# A helical minibinder on the sheet of an SgcJ/EcaC family oxidoreductase

The surface covered by this binder is a face of β-sheet on an SgcJ/EcaC family oxidoreductase from Gammaproteobacteria. Nonpolar side chains run across it, bordered by charged and polar ones, and the 89-residue minibinder lays two helices over them. All structures and binding outcomes described here are computed, not measured.

Target sequence: MAHSTQVYDAIVAADQAFMAAFHQGNAAAVADLYSRDGQFLQPNGGFVKGRQAIRDTFQAIMDMGAKEIRLAALEVEDYGDTAAEIGTYVLEGDGGQVLDQGKFMVLWHRENGQWRLYRDMINSSMPAH

Starting binder: MSYEEYFSDDPEARREIVEEIRFALRFAIKMLEHALRSDSEIFREVVAENVEWLLDLIQDFMFNAPDAFSDEDFELFRRARELLERLRR

Here is the predicted structure of the unmutated complex.
Amino acid sequence: MAHSTQVYDAIVAADQAFMAAFHQGNAAAVADLYSRDGQFLQPNGGFVKGRQAIRDTFQAIMDMGAKEIRLAALEVEDYGDTAAEIGTYVLEGDGGQVLDQGKFMVLWHRENGQWRLYRDMINSSMPAH
Amino acid sequence: MSYEEYFSDDPEARREIVEEIRFALRFAIKMLEHALRSDSEIFREVVAENVEWLLDLIQDFMFNAPDAFSDEDFELFRRARELLERLRR
């Protein structure tokens, strides 16, 4: 089993940083957590690459009323300077209204001692809008 | 999402989306390879579910605009489908 407690804890901490940046409404801070050439994939709307496009995407999500994102890691597999994470997400608006939820998979890269999202895909378990 | 709802008529935007699909195919293959080596059932299940949605979307693009994709792109797609099939056995 390719499970490392140290890497698992580091990825969960990075997820917590993601959630904190999102809670602050700071799309630029969310995008900074990705690699410079990171890619964020949404099955209903987008293949976006690069921090600017990712920033714009998260800004649009926040502008539509998203206030919180809750991330829960289910598994993290350590490959050295890369790691794979699968987990669940819940996107919430005012008052905790669920706007979207589903499962994600992320390929992480360790860059200068910091874990950054390199490839990130979500898959909604809710009907398309 | 259907090809028409997503795929741009702008030639430059269209070329950019095709390049993004190439990165997404390599990502899918990488994650499938990891899942095939994993003994975690939940890891395998989540990867399979997410990659299936991604490949279905990519298939729509390839079916509706085959001239935008290289022979190598179709090989990546076939490889990803093969790996997904193995994962689901």

The binder's first helix sets A24, F27 and M31 against a strip that includes target F47, L41, M105 and L107. Its second helix runs from I42 and F43, on target I86, to L54 and L57, on target F47. The connecting loop meets target E75 and E77. Each mutant is made from the running best, initially the starting binder, and compared with it.

## 1. E20N

The modeled complex suggests that E20N tightens binding. In the first helix, E20 hydrogen-bonds to target Q39 and rests on target F47 and K49. Asparagine keeps the bond from its own backbone to Q39, while its side chain bonds to the backbone of F47 instead. A short, neutral amide probably suits this strand because it can donate a hydrogen bond, which glutamate cannot. E20N is carried forward.

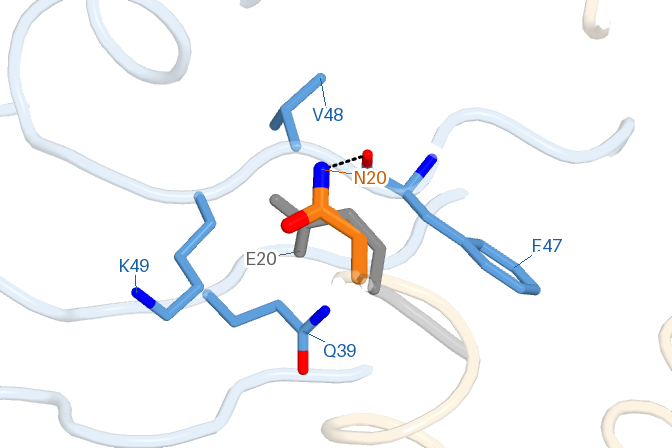
E20N beside target Q39, F47 and K49, with the old side chain gray, the new one orange and target residues blue. These views use one predicted model apiece and draw its polar contacts as dashes; the description keeps to bonds found in a majority of the models.

## 2. N20W/V51I

The predicted effect of N20W/V51I on binding is strongly unfavorable. N20 bonds to target Q39 and F47, and V51, in the second helix, touches target M105. The mutant cannot be placed reliably, so its contacts are unknown. Losing the amide or adding bulk at either site could be responsible.

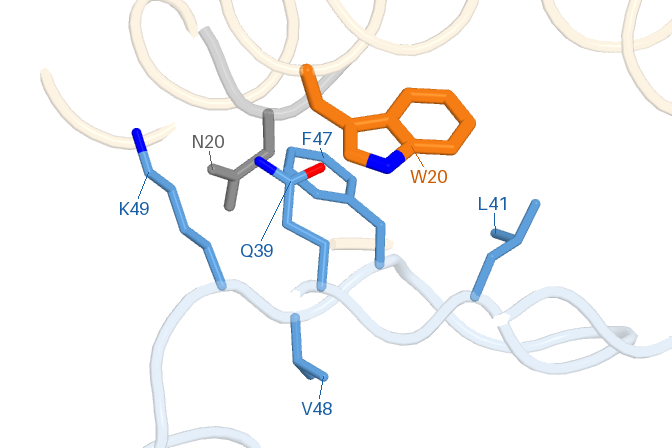
N20W with target Q39, L41, F47 and K49.

## 3. I21L/K30E

For I21L/K30E, the computed result is parity with the running best. Both sites lie in the first helix. Leucine rests on target F47 as isoleucine does, and E30 leans on target L107, which K30 only grazes. A few contacts lapse elsewhere, perhaps offsetting that addition. Neither mutation is kept.

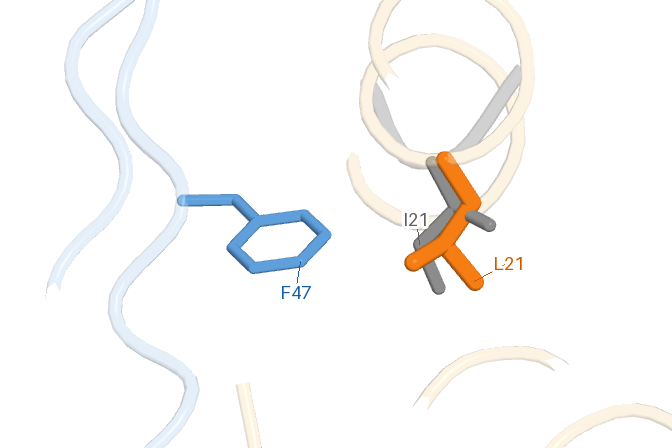
I21L with target F47.

## 4. I42E/V46I

I42E/V46I is predicted to be a large regression. Early in the second helix, I42 lies against target L74, E75 and I86, and V46 against target I86 and K103. No dependable arrangement emerges for the mutant. A carboxylate between nonpolar groups and another acid is plausibly costly, though crowding by I46 may also contribute.

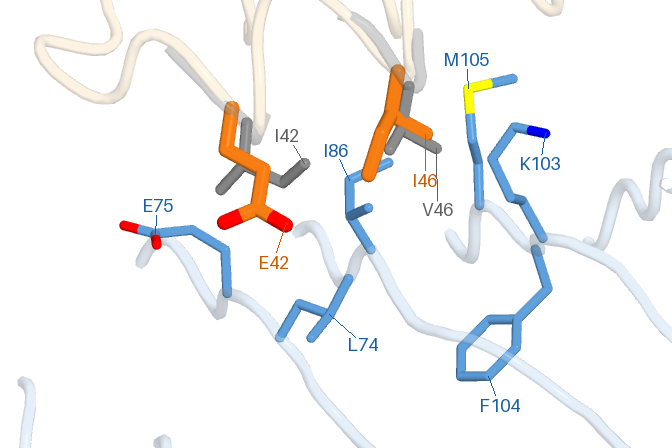
I42E and V46I with target L74, E75, I86 and K103.

## 5. H34M/S38K

The H34M/S38K mutant is expected to engage the target less strongly than the running best. M34, in the first helix, keeps histidine's contact with target Y79 and adds target L107. In the loop, K38 replaces serine's hydrogen bond to target E77 with salt bridges to target E75 and E77. Binder N50, however, loses its hydrogen bonds to target K103 and N123, and exposed ion pairs may be poor compensation.

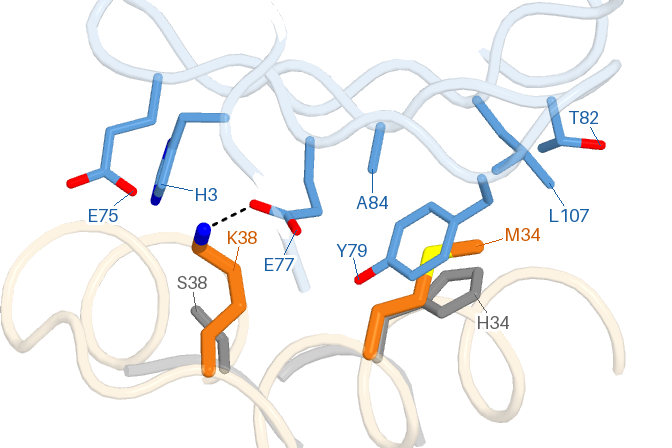
H34M and S38K with target E75, E77, Y79 and L107.

## 6. L54A/L57T

With L54A/L57T, predicted binding holds. In the second helix, L54 spans target L41, F47 and M121, whereas alanine reaches only M121. T57 preserves leucine's contact with target F47 and adds a hydrogen bond to the backbone of target P43. The new bond may balance the lost packing. The running best is unchanged.

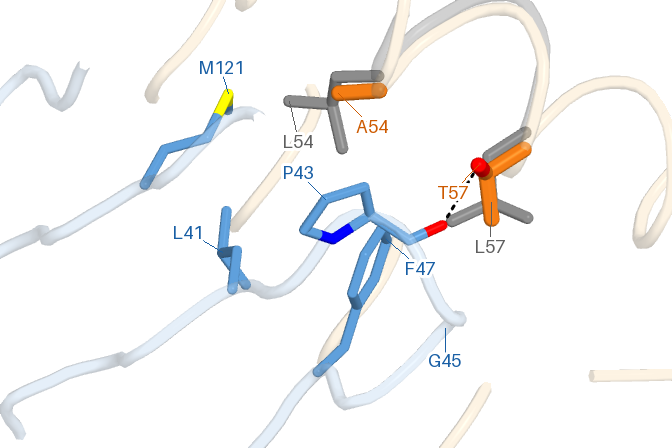
L54A and L57T with target L41, P43, F47 and M121.

## 7. A24G/E49L

Modeling suggests that A24G/E49L loosens binding greatly. A24 sits on target L41 and F47, while E49, in the second helix, pairs with target K103. The mutant has no trustworthy placement. Glycine removes a packing methyl and tends to weaken helices, and leucine cannot form a salt bridge, so either mutation could do the damage.

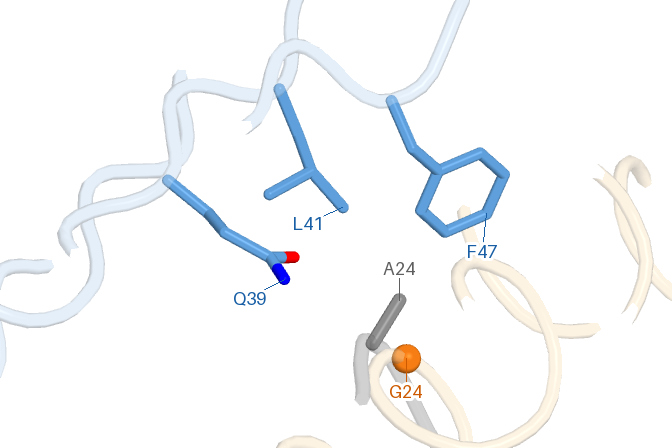
A24G with target Q39, L41 and F47.

## 8. F43Y/W53Y

The computed effect of F43Y/W53Y is highly unfavorable. In the second helix, Y43 retains phenylalanine's contacts with target E77, A84 and I86 and adds target E75. Y53 keeps tryptophan's partners and gains a hydrogen bond to the backbone of target N44. These local contacts do not explain the loss. Farther away, binder N20 loses its bonds to target Q39 and F47, suggesting a shift in seating.

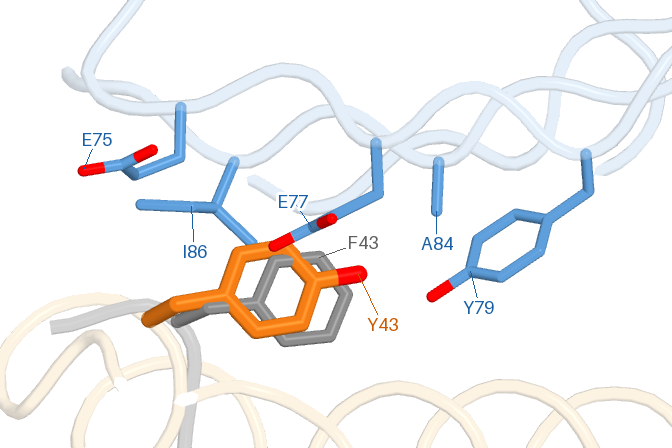
F43Y with target E75, E77, A84 and I86.

## 9. S40R/L54F

For S40R/L54F, the prediction is a large loss relative to the running best. In the loop, arginine adds a salt bridge to serine's contact with target E75. F54 meets target L41, F47 and M121, as leucine does. Binder N20 again loses its hydrogen bonds, and binder F23 leaves target K49. Extra bulk at either mutated site may displace the first helix.

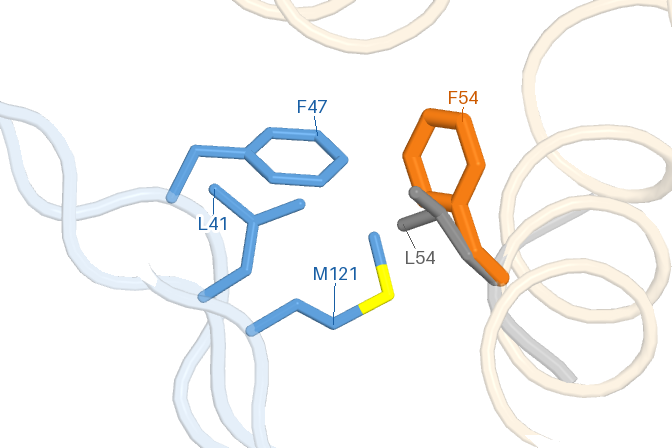
L54F with target L41, F47 and M121.

## 10. A24F

A24F is modeled as a severe regression. Alanine touches target L41 and F47, and the ring extends to target Q39, R119 and M121 as well. The binder shifts, and N20 trades its bonds involving backbone atoms for a side-chain bond to Q39. A small residue here probably lets the helix lie close to the sheet.

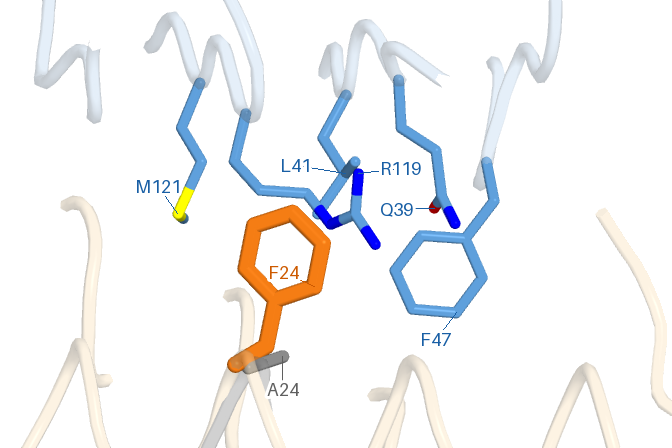
A24F with target Q39, L41, F47, R119 and M121, the old binder laid onto the new pose.

## 11. S38Y/V46Y

S38Y/V46Y is predicted to engage the target far less strongly than the running best. S38 hydrogen-bonds to target E77, and V46 fits against target I86 and K103. The mutant's position is too uncertain for contacts to be read. One or both sites may lack room for a ring.

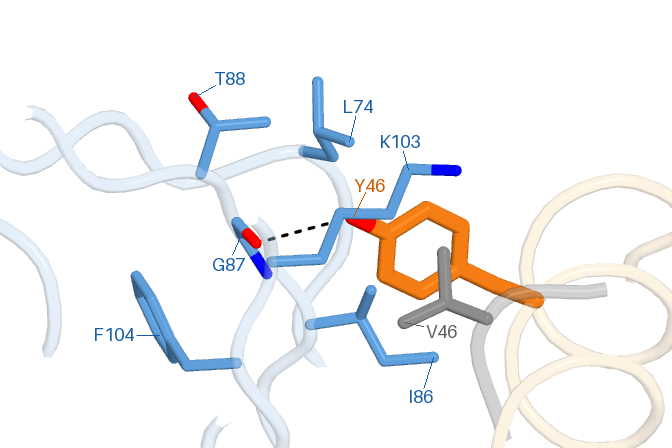
V46Y with target L74, I86, T88 and K103.

## 12. F23L/H34L

With F23L/H34L, predicted binding improves. Both first-helix positions keep their partners, target K49 for residue 23 and target Y79 for residue 34, so the contacts offer no clear explanation. Leucine favors helices and can pack against a lysine's methylenes or a tyrosine's ring, which may help at either site. Both mutations join E20N in the running best.

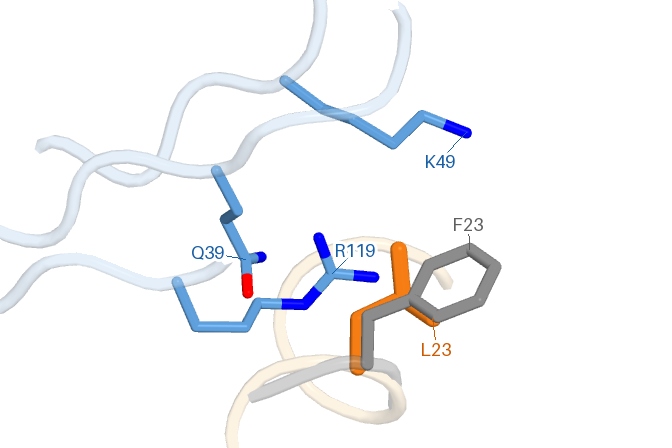
F23L with target Q39, K49 and R119.

## 13. Y6W

The modeled complex suggests that Y6W leaves binding unchanged. Although Y6 touches the target in the starting binder, this loop position has no persistent contact in the running best, and tryptophan establishes none. The mutation is not kept.

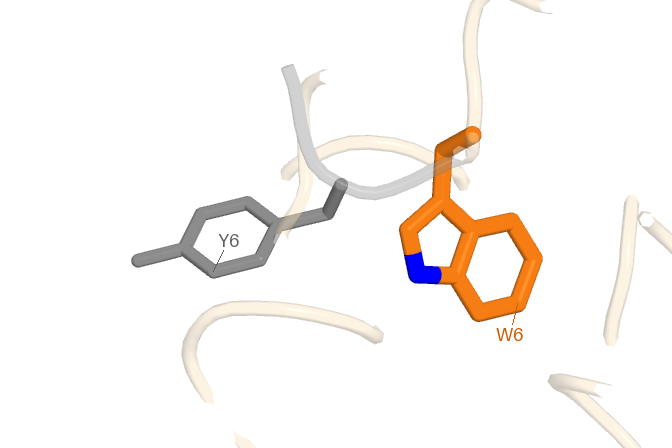
Y6W, with the old binder laid onto the new pose and no target residue near enough to draw.

## 14. K30E/V46P

The predicted effect of K30E/V46P is strongly unfavorable. E30 again settles on target L107, and proline retains valine's partners, target I86 and K103. Nearby, binder I42 leaves I86 and binder N50 loses its bond to the K103 backbone. Since K30E is tolerated in mutant 3, suspicion falls on proline, which lacks a backbone NH and may distort the second helix.

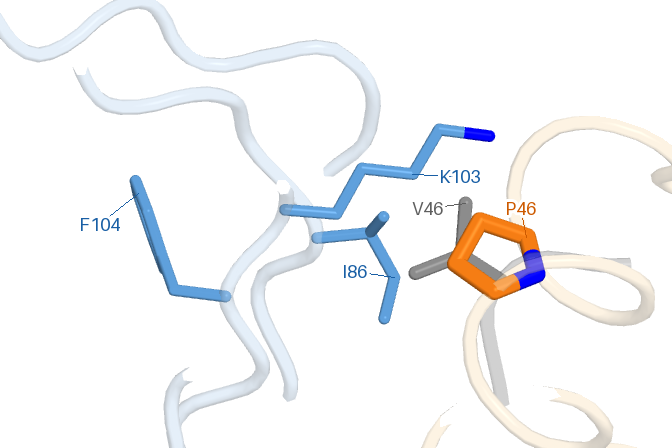
V46P with target I86, K103 and F104.

## 15. W53E

For W53E, the computed result is parity with the running best. Tryptophan lies on target P43 and N123, and glutamate touches only N123. The large ring apparently contributes little net benefit at this partly polar site. The running best stays as it is.

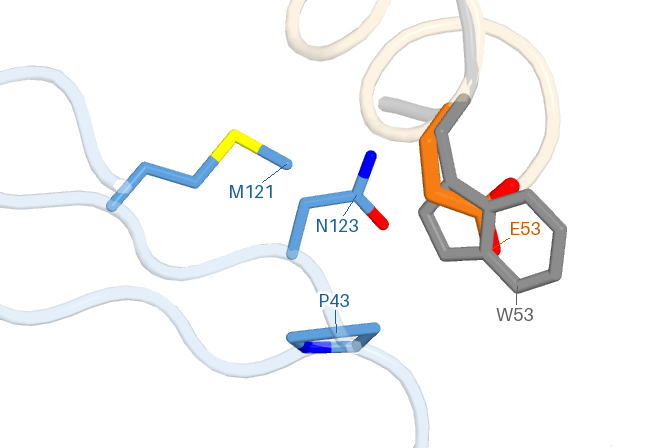
W53E with target P43, M121 and N123.

## 16. L57F

L57F brings no predicted change from the running best. Leucine and phenylalanine both rest on target F47, and the ring finds no further partner. An aromatic pair seems to offer no advantage here, and leucine stays.

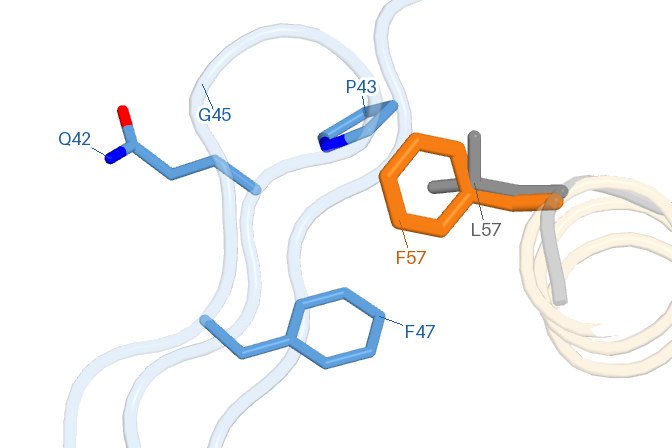
L57F with target P43, G45 and F47.

## 17. I21W/W53E

I21W/W53E is expected to engage the target more strongly than the running best. W21 keeps isoleucine's contact with target F47 and extends over target G45, where the lack of a side chain may leave room for a flat ring. Residue 53 exchanges target P43 for M121 and still touches target N123. Binder S2 gains hydrogen bonds to the backbone of target N44 and G45. Because W53E alone is neutral, the gain probably depends on W21, alone or together with E53. Both are carried forward.

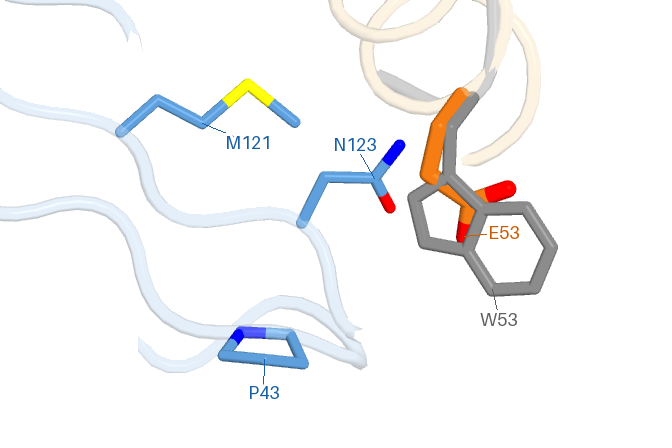
W53E with target P43, M121 and N123.

## 18. N20S/E53W

With N20S/E53W, predicted binding worsens. Serine keeps the bond from its backbone to target Q39 but lacks asparagine's bond to the backbone of target F47, perhaps being too short. W53 retains target N123 and gives up target M121, and binder S2 loses its hold on target N44 and G45. The shares of the two mutations cannot be separated.

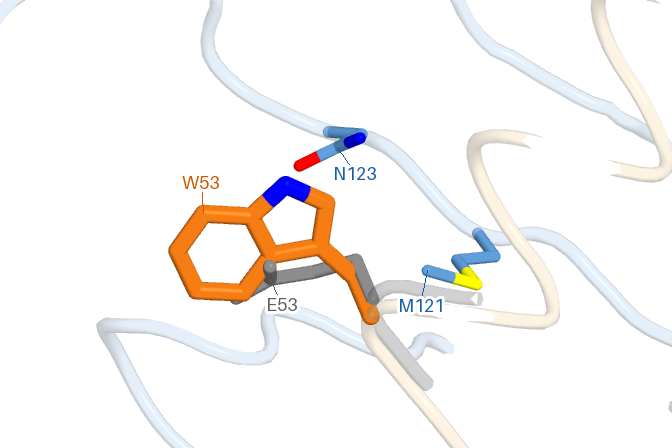
E53W with target M121 and N123.

## 19. L54E

The modeled complex suggests that L54E loosens binding. Of leucine's partners, target L41, F47 and M121, glutamate keeps only M121, and binder S2 again detaches. Alanine gives up the same packing in mutant 6 without a net penalty, albeit alongside L57T, so the likelier cost is a charge placed against a nonpolar patch.

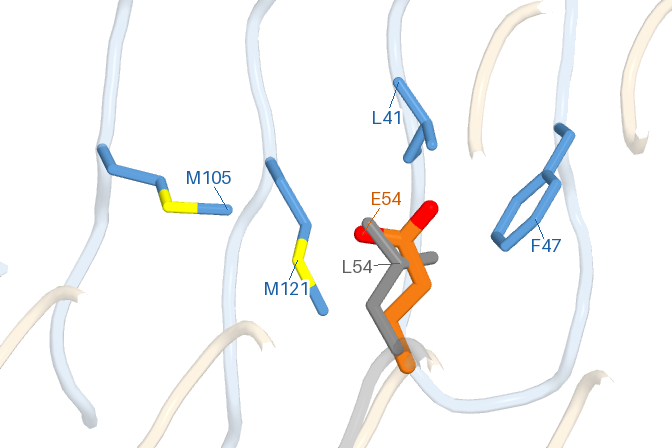
L54E with target L41, F47, M105 and M121.

## The resulting design

The best design overall is mutant 17, which carries E20N/I21W/F23L/H34L/W53E. It is predicted to bind far better than the starting binder, and its interface is modeled with confidence.

Final binder: MSYEEYFSDDPEARREIVENWRLALRFAIKMLELALRSDSEIFREVVAENVEELLDLIQDFMFNAPDAFSDEDFELFRRARELLERLRR

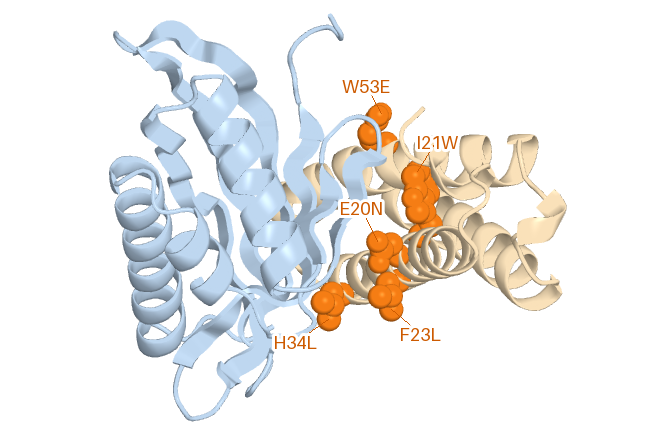
The whole final complex, with the target pale blue, the binder pale orange and side chains that differ from the start as orange spheres.

## What this target wants from a binder

The predictions favor two helices lying close to the sheet, with nonpolar side chains at the center. Binder A24, F27, M31, V51 and L54 cover the patch around target L41, F47, M105 and M121, while binder I42, F43 and V46 surround target I86. Position 24 does better with alanine than with phenylalanine, and position 54 better with leucine than with glutamate. Valine is the prudent choice at 46, since every mutant replacing it fares far worse, although each carries a second mutation.

Around this core, the models favor hydrogen bonds to the target's backbone, from binder N20 to target F47, binder N50 to target K103, and binder S2 to target N44 and G45. Binder S38 and E49 supply polar partners for target E77 and K103. Leucines at 23 and 34 are favored as a pair, as is tryptophan at 21 in the company of E53. Positions 6, 53 and 57 each accept a single substitution with little predicted effect.

The predictions argue against bulk at 24 and negative charge at 54 and, less directly, against an acid at 42 or glycine and proline within the contacting helices. Added salt bridges or wider packing do not rescue mutants that lose the hydrogen bonds of binder N20 or N50, so a new contact is best judged by whether the rest of the binder stays seated.